Fitting a nanobody to a Neisseria MoaD/ThiS family protein

The site on this MoaD/ThiS family protein from Neisseria poses a problem of mixed chemistry. A helix presents nonpolar side chains between an acid and a base, and nearby loops offer backbone groups for hydrogen bonding. A binder has to cover the greasy parts without stranding polar groups away from water. All structures and effects here are computed, and none has been confirmed by experiment.

Target sequence: MITILYFGVLKQQLNTEREEINWSGGTGSELLALLNSRGGEWAQYLNTQYIFRLVINKKISSWNDIIPDNAEVGFLPPVTGG

Starting nanobody: QVQLVESGGGLVQAGGSLRLSCAASGSISNVLAEGWYRQAPGKERELVAAITKSDATLYADSVKGRFTISRDNAKNTVYLQMNSLKPEDTAVYYCNFNSMDDGVYLGDSNTYWGKGTPVTVSS

In silico complex, binder last:
Amino acid sequence: MITILYFGVLKQQLNTEREEINWSGGTGSELLALLNSRGGEWAQYLNTQYIFRLVINKKISSWNDIIPDNAEVGFLPPVTGG
Amino acid sequence: QVQLVESGGGLVQAGGSLRLSCAASGSISNVLAEGWYRQAPGKERELVAAITKSDATLYADSVKGRFTISRDNAKNTVYLQMNSLKPEDTAVYYCNFNSMDDGVYLGDSNTYWGKGTPVTVSS
Repeated sequence: MITILYFGVLKQQLNTEREEINWSGGTGSELLALLNSRGGEWAQYLNTQYIFRLVINKKISSWNDIIPDNAEVGFLPPVTGG
Repeated sequence: QVQLVESGGGLVQAGGSLRLSCAASGSISNVLAEGWYRQAPGKERELVAAITKSDATLYADSVKGRFTISRDNAKNTVYLQMNSLKPEDTAVYYCNFNSMDDGVYLGDSNTYWGKGTPVTVSS
């Protein structure tokens, strides 16, 4: 299981602040693709325009970095707007 | 040009099992996730299951414990094992392959859909 936190405008757009999902490892890009498979708001808002930073266990990370199992993952959109 | 071909659908009695397959023709670089969707008459298409290239999975609540998604990367094929089928599982099932540009999902140009395979579960 990993915990995903949605910050700023993403929280509002997805009507979700926090969730847990099953996770067996993989990159930030894989997680993004998995979440986008839901369609709807997820496919619409989880993209480069709205996802500015990936944070893994409170550390700003790259999309190619591995998210381990039991991680806390944050999606930080740009601060402007909202 | 990439084509996705679903197979394994058909008519089955409630409680039965089916195994769907979806094979990709041609080369799809940078595939990050694959999935199965379904659409029943008069309903919107919904996610059934998705799997990443590192085998992380996501299931709709309605199929958890009954359906299993898996993949064979060497064959560019994704599978859906459907057990304990119910009449409400009746739908056209579509496979989907999803790739990323520049390491971030950017929408429709990186998404490939099959034509669908019908599944009918009789009571």

Numbering runs sequentially along each chain, with no antibody scheme. At the start, the nanobody's CDR1 rests on target S29 and A33, its CDR2 reaches from target W23 and S24 to E30, L34 and R38, its framework meets target S37, and its CDR3 touches target N36. Each mutant is made from, and compared with, the best so far, called the working design. Residues belong to the binder unless marked as the target's.

1. Q: In CDR2, S54 hydrogen-bonds to target S24 and E30, and L58 lies against target L34 and R38. In CDR3, Y105 meets target N36 and L106 grazes target T48. How would you describe the impact of S54D/L58E/Y105D/L106F on binding? A: Strongly negative, by prediction. No reliable binding mode emerges. An aspartate beside target E30 could be repelled, though the other substitutions may share the blame.

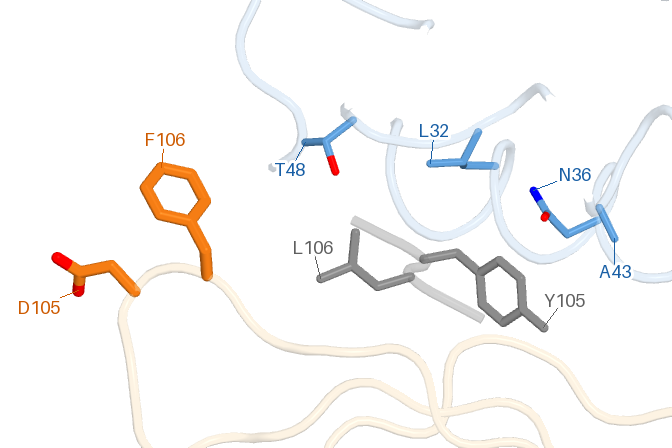
L106F and Y105D near target L32, N36 and T48, with old side chains gray, new ones orange and target residues blue. The close-ups each come from a single predicted structure, whose polar contacts are dashed; a bond that most other predictions lack is treated as absent in the text.

2. Q: A56 in CDR2 touches target W23 and bonds through its backbone to target S24. Before I put A56V/Y105V/L106F on the order sheet, does it hurt binding? A: No, it is predicted to be essentially neutral. V56 keeps the tryptophan contact but loses the bond, and V105 only brushes target T48. F106 settles against target L32 and N47, perhaps offsetting bonds lost in CDR2.

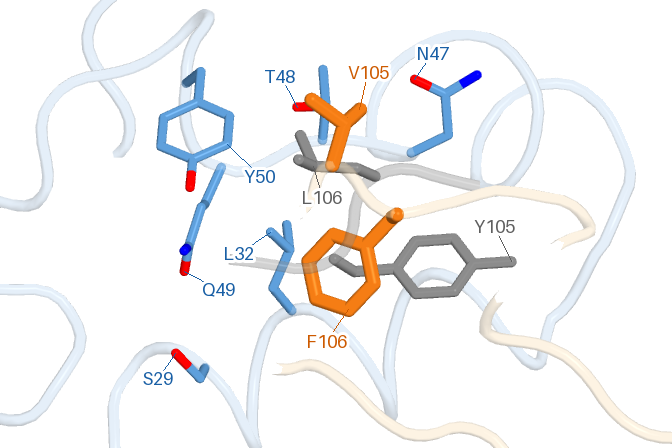
Y105V and L106F with target L32, N47 and T48.

3. Q: K53 in CDR2 leans on target E30, while N98 in CDR3 has no lasting contact. Would ordering K53P/L58T/N98S/L106N give me a better binder? A: No, a worse one is expected. P53 still touches target E30, but T58 no longer reaches target R38, and S98 and N106 offer little. Despite new bonds to target G25 and N47, CDR2 loses others to target E30 and S24, possibly because proline constrains the loop.

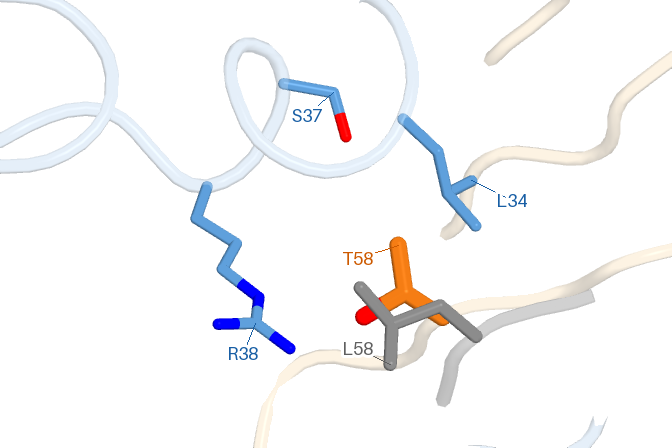
L58T with target L34, S37 and R38.

4. Q: In CDR1, V31 makes no regular contact and A33 faces target A33, while CDR2's A56 sits by target W23 and S24. What impact does V31P/A33L/A56T have on binding? A: Positive, the prediction says, and this becomes the working design. L33 spans target A33 and L34, T56 touches target W23 while bonding to the target S24 backbone, and P31 stays clear. Fuller nonpolar cover and a well-placed hydroxyl plausibly outweigh the bonds that T52 and D55 lose.

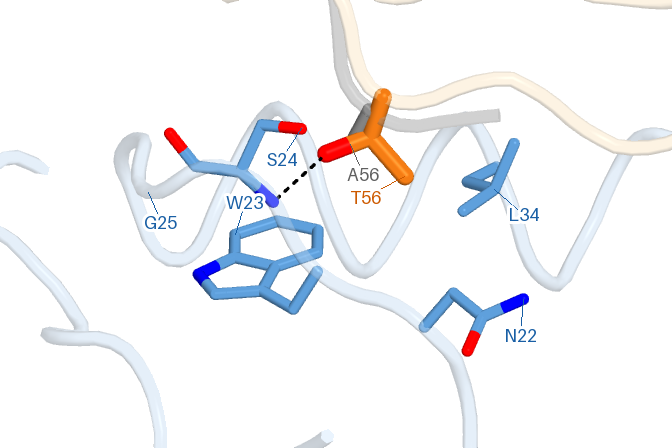
A56T with target W23, S24 and L34.

5. Q: K53 and S54 both bond to target E30, D55 skims target S24, and Y105 now touches target L32 and N36. Before I order K53R/S54G/D55G/Y105I, does it hurt binding? A: Yes, predicted binding suffers. R53 keeps the lysine's contacts and I105 adds target A33 and N47, but G54 has no hydroxyl for target E30, and framework Y37 loses its bond to target S37. Adjacent glycines may also loosen CDR2.

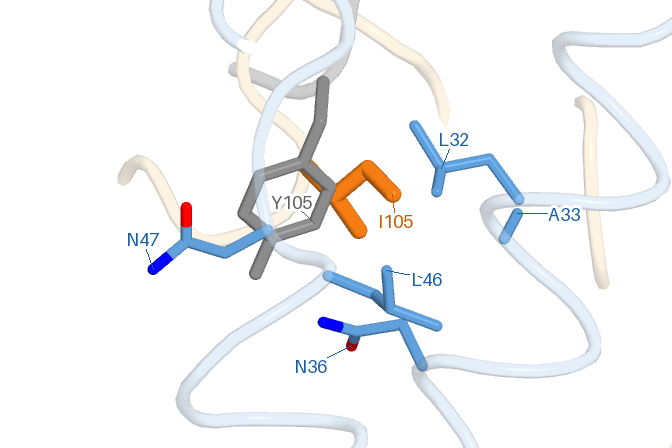
Y105I with target L32, A33, N36 and N47.

6. Q: S54 holds target E30 through backbone and side chain. In CDR3, N98 is free, the G103 backbone bonds to target S29, and V104 touches target T48. Would S54N/N98A/G103W/V104M give me a better binder? A: No, a far worse one is predicted. N54 keeps only its side-chain bond to target E30, W103 gives up target S29 for a glancing contact with target Y50, and M104 shifts to target Q49. The larger side chains may pull both loops off their backbone bonds.

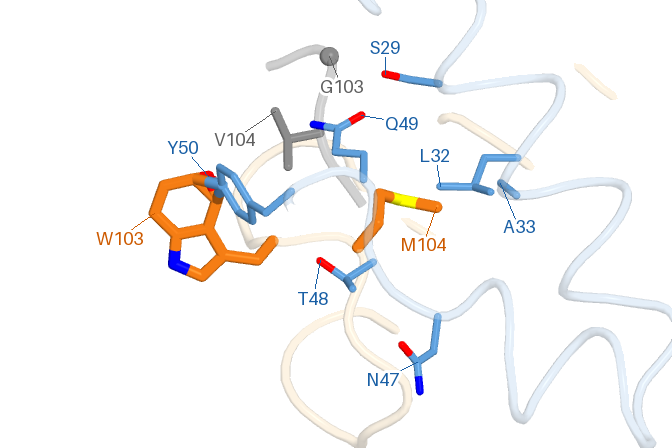
V104M and G103W with target S29, T48, Q49 and Y50.

7. Q: T52 and L58 of CDR2 both rest on target L34, with G103 and V104 at target S29 and T48. How would T52W/L58I/G103Q/V104L affect binding? A: Very badly, most likely, as the modelled complex has no dependable arrangement. Tryptophan may be too bulky for the space beside the helix, but its effect is not isolated.

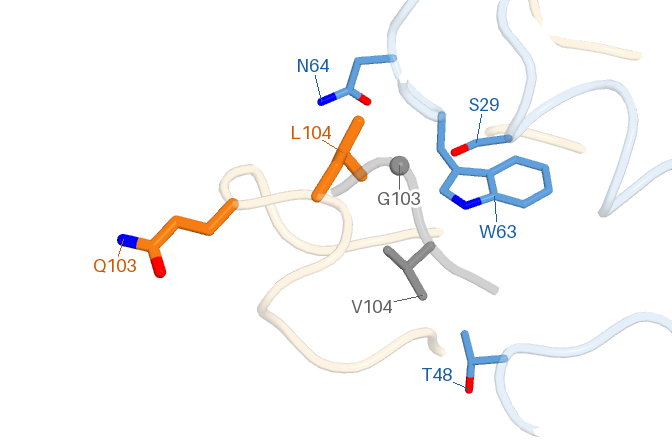
V104L and G103Q near target S29, T48 and W63.

8. Q: L32 in CDR1 touches target S29. In CDR3, N98 and S99 lack stable contacts and V104 meets target T48. Before L32I/N98L/S99D/V104D goes on the order sheet, does it hurt binding? A: No, it is predicted to help, and it becomes the working design. I32 keeps target S29, L98 just reaches target A33, D104 brushes target Q49 and Y50, and D99 has no partner. T56 gains target L34, while Y37 loses its bond. These small shifts do not clearly explain the gain.

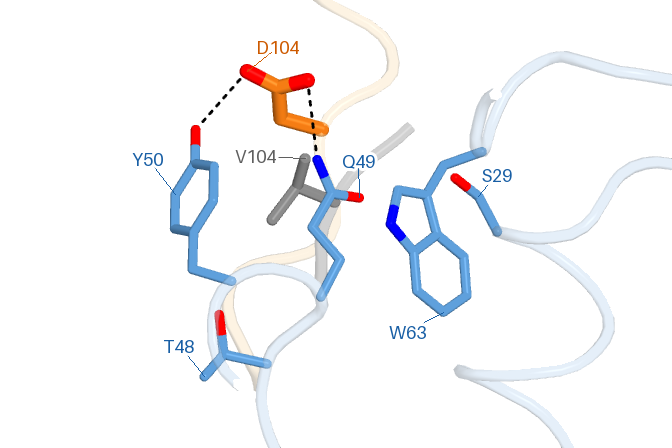
V104D with target T48, Q49 and Y50.

9. Q: S54 bonds to target E30, L58 covers target L34, and Y105 now lies over target L32 and A33. Would ordering S54V/L58Y/Y105S get me a better binder? A: No, a much worse one by prediction, with no trustworthy placement on the target. Valine cannot replace the serine's side-chain bond, and tyrosine may crowd the helix.

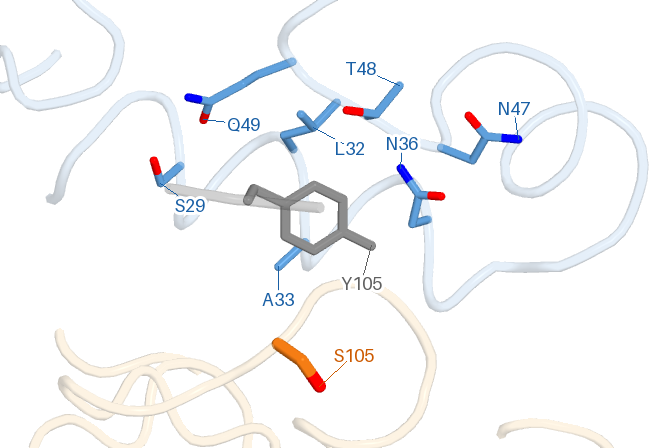
Y105S near target L32, A33 and N36.

10. Q: I32 and L33 cover target S29, A33 and L34. G103 bonds to target S29, and G107 in CDR3 grazes target N47. How would you describe the impact of I32V/L33S/G103P/G107A? A: Strongly negative for predicted binding. P103 keeps the bond and adds target N64, and A107 brushes target T48. V32 and S33, however, scarcely reach the helix, and T56 loses target L34. Shrinking CDR1's side chains probably uncovers the nonpolar patch.

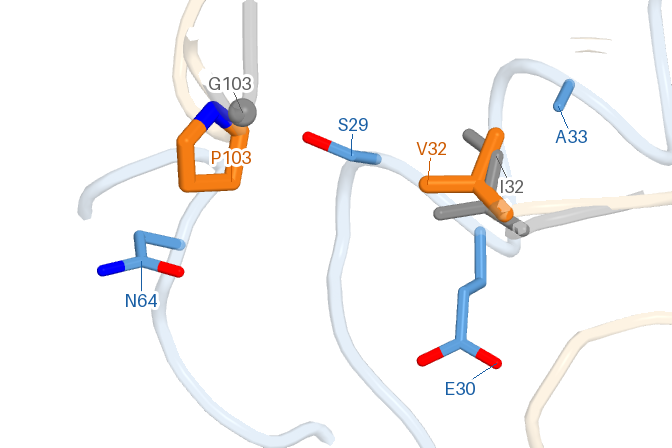
G103P and I32V with target S29, E30, A33 and N64.

11. Q: L58 rests on target L34, G103 bonds to target S29, and L106 skims target N47 and T48. Before I order L58D/G103L/L106I, does it hurt binding? A: No, the computed effect is about neutral. D58 makes only faint contact with target L34 and R38. L103 lies against target S29 and Q49, I106 touches target N36 and pairs backbones with target N47, and Y37 regains its bond. These gains may balance the lost leucine contact.

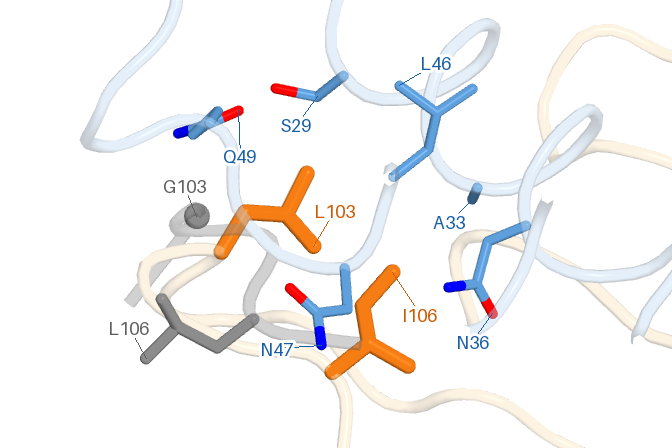
L106I and G103L with target S29, N36, N47 and Q49.

12. Q: N30 in CDR1 has no settled contact, K53 bonds to target E30 through its backbone, and L58 touches target L34. Would ordering N30G/K53R/L58Q give me a better binder? A: Yes, a better one is predicted, and it becomes the working design. G30 stays clear, while R53 forms a salt bridge with target E30. Q58 keeps the target L34 contact and bonds to that residue's backbone and to target S37 and R38. T57 and D102 gain bonds to target N22 and T27. Glutamine seems to suit this polar edge, although arginine may share the credit.

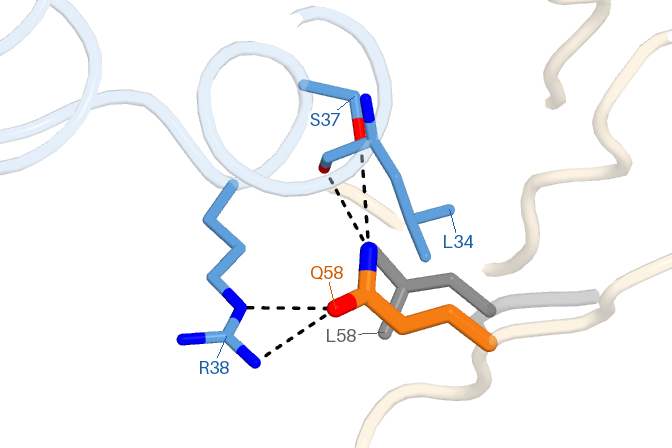
L58Q with target L34, S37 and R38.

13. Q: S54 bonds to target E30, D55 and T56 bond to target S24, and T56 also touches target N22 and W23. What is the impact of S54Y/D55S/T56V on binding? A: Severely negative, by prediction, and no credible complex forms. Tyrosine probably overfills the serine's place, while valine removes the hydroxyl that bonds to the target's backbone.

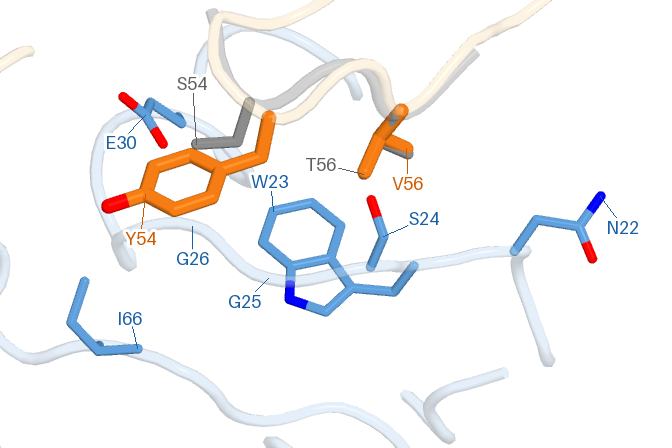
S54Y and T56V near target W23, S24 and E30.

14. Q: I32 touches target S29 and E30, D55 and T56 hold target S24, and D101 in CDR3 grazes target S29. Before I order I32T/D55N/T56S/D101S, does it hurt binding? A: Yes, predicted binding suffers badly. S56 bonds to the backbone of target S24 and G25 but leaves target N22. T32 and S101 lose target S29, N55 loses its bond, and the R53 salt bridge disappears. A hydroxyl at 56 is apparently not enough to hold this arrangement.

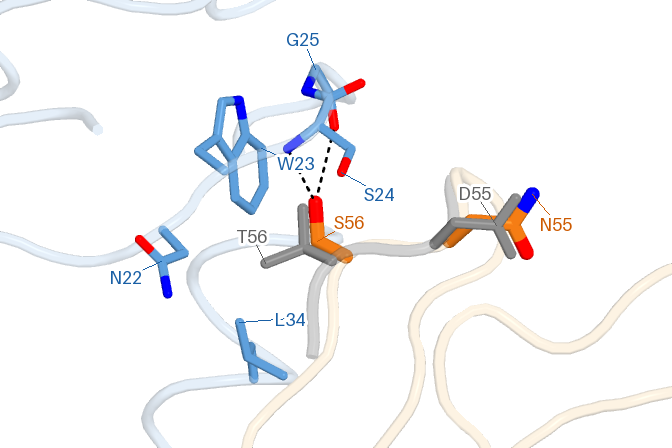
T56S and D55N with target N22, W23, S24 and G25.

15. Q: S54 and D55 bond to target E30 and S24, and L98 now rests on target A33. Would S54N/D55H/L98V give me a better binder? A: No, a far worse one is expected. N54 bonds to target G25 and E30, but its backbone bond to the glutamate goes, as does the R53 salt bridge. H55 only brushes target S24, and V98 falls short of the helix. The turn's exact shape may matter more than an extra side-chain bond.

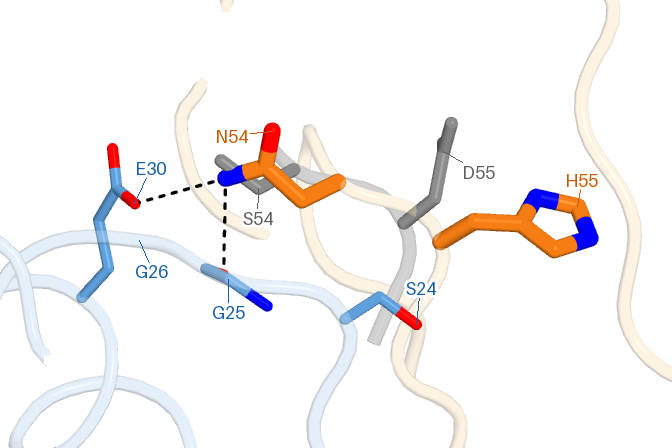
S54N and D55H with target S24, G25 and E30.

16. Q: T52 touches target L34, the T57 backbone bonds to target N22, and Q58 links target L34, S37 and R38. How would T52R/T57N/Q58I affect binding? A: Very negatively, most likely, since the prediction finds no convincing fit. Isoleucine cannot make the glutamine's side-chain bonds, and arginine, like tryptophan, may be too large at 52.

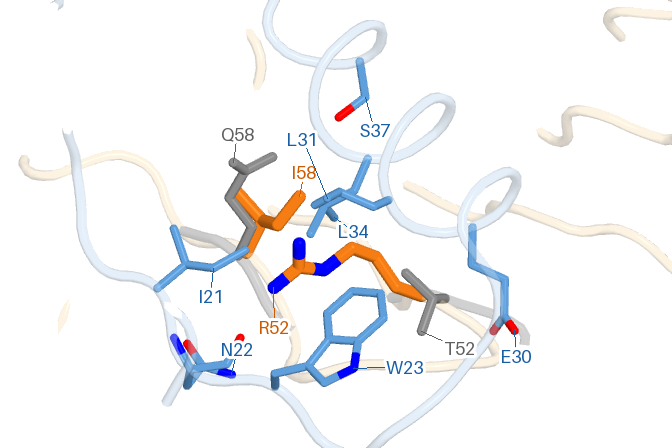
Q58I and T52R near target E30, L34 and S37.

17. Q: The backbones of D55 and G103 bond to target S24 and S29, and Y105 now has no persistent contact. Before I order D55G/G103N/Y105G, does it hurt binding? A: Yes, modelled binding weakens. N103 and G105 bond to target Y50 instead, G55 loses its bond, and R53 and T57 give up their salt bridge and bond. The new CDR3 contacts seem not to repay the losses in CDR2.

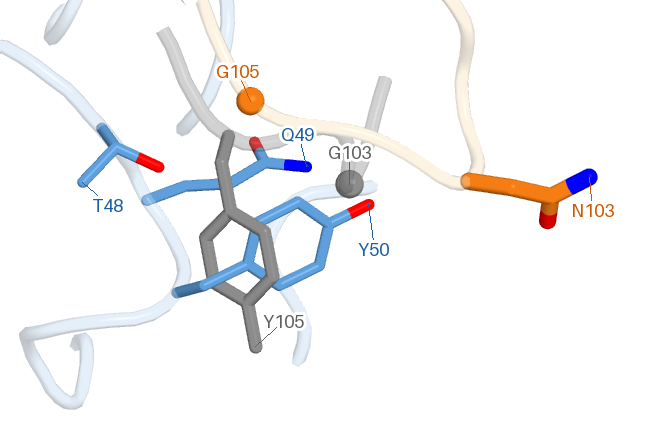
G103N and Y105G with target T48, Q49 and Y50.

18. Q: T56 bonds to target S24, Q58 to target L34, S37 and R38, and G103 to target S29, while S109 in CDR3 is free. Would ordering T56V/Q58E/G103D/S109A give me a better binder? A: No, a worse one is predicted. E58 forms a salt bridge with target R38 but drops the glutamine's other contacts. V56 retains only target W23, D103 grazes target N64, and the R53 salt bridge is lost. The new charge pair probably cannot replace that network.

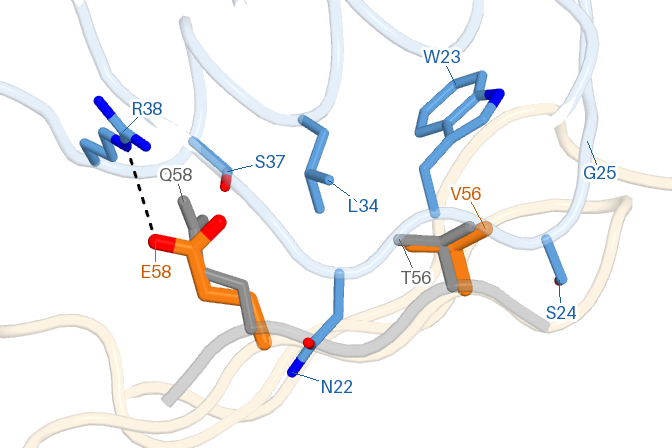
T56V and Q58E with target W23, S24, L34 and R38.

The best design overall is mutant 12, which also carries the substitutions of mutants 4 and 8. It is predicted to bind far better than the start, with a confidently modelled interface.

Final nanobody: QVQLVESGGGLVQAGGSLRLSCAASGSISGPILEGWYRQAPGKERELVAAITRSDTTQYADSVKGRFTISRDNAKNTVYLQMNSLKPEDTAVYYCNFLDMDDGDYLGDSNTYWGKGTPVTVSS

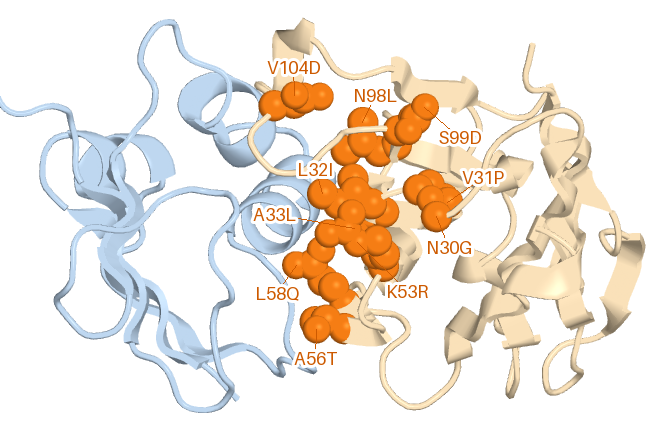
The final complex, with the target pale blue, the binder pale orange and side chains that differ from the start as orange spheres.

What does this target want? Because substitutions come in groups, each preference is an inference. The predictions favor nonpolar side chains of leucine or isoleucine size at 32, 33 and 98, covering the target helix around S29, A33 and L34. In CDR2 they favor a compact residue at 52, arginine at 53 and serine at 54 for target E30, and aspartate at 55 and threonine at 56 along target N22 to S24. At 58 they favor glutamine, which can both touch target L34 and donate and accept hydrogen bonds. Framework Y37 and L47 meet target S37, while D102 and G103 bond to target T27 and S29. Positions 103 to 106 appear more tolerant, though extra contacts there do not ensure a gain.

The predictions argue against bulk at 52, smaller side chains at 32 and 33, and replacing S54 or D55, since every mutant that does so fares worse. They also disfavor giving up the hydrogen bonds of T56 and Q58 for nonpolar contact or a lone salt bridge.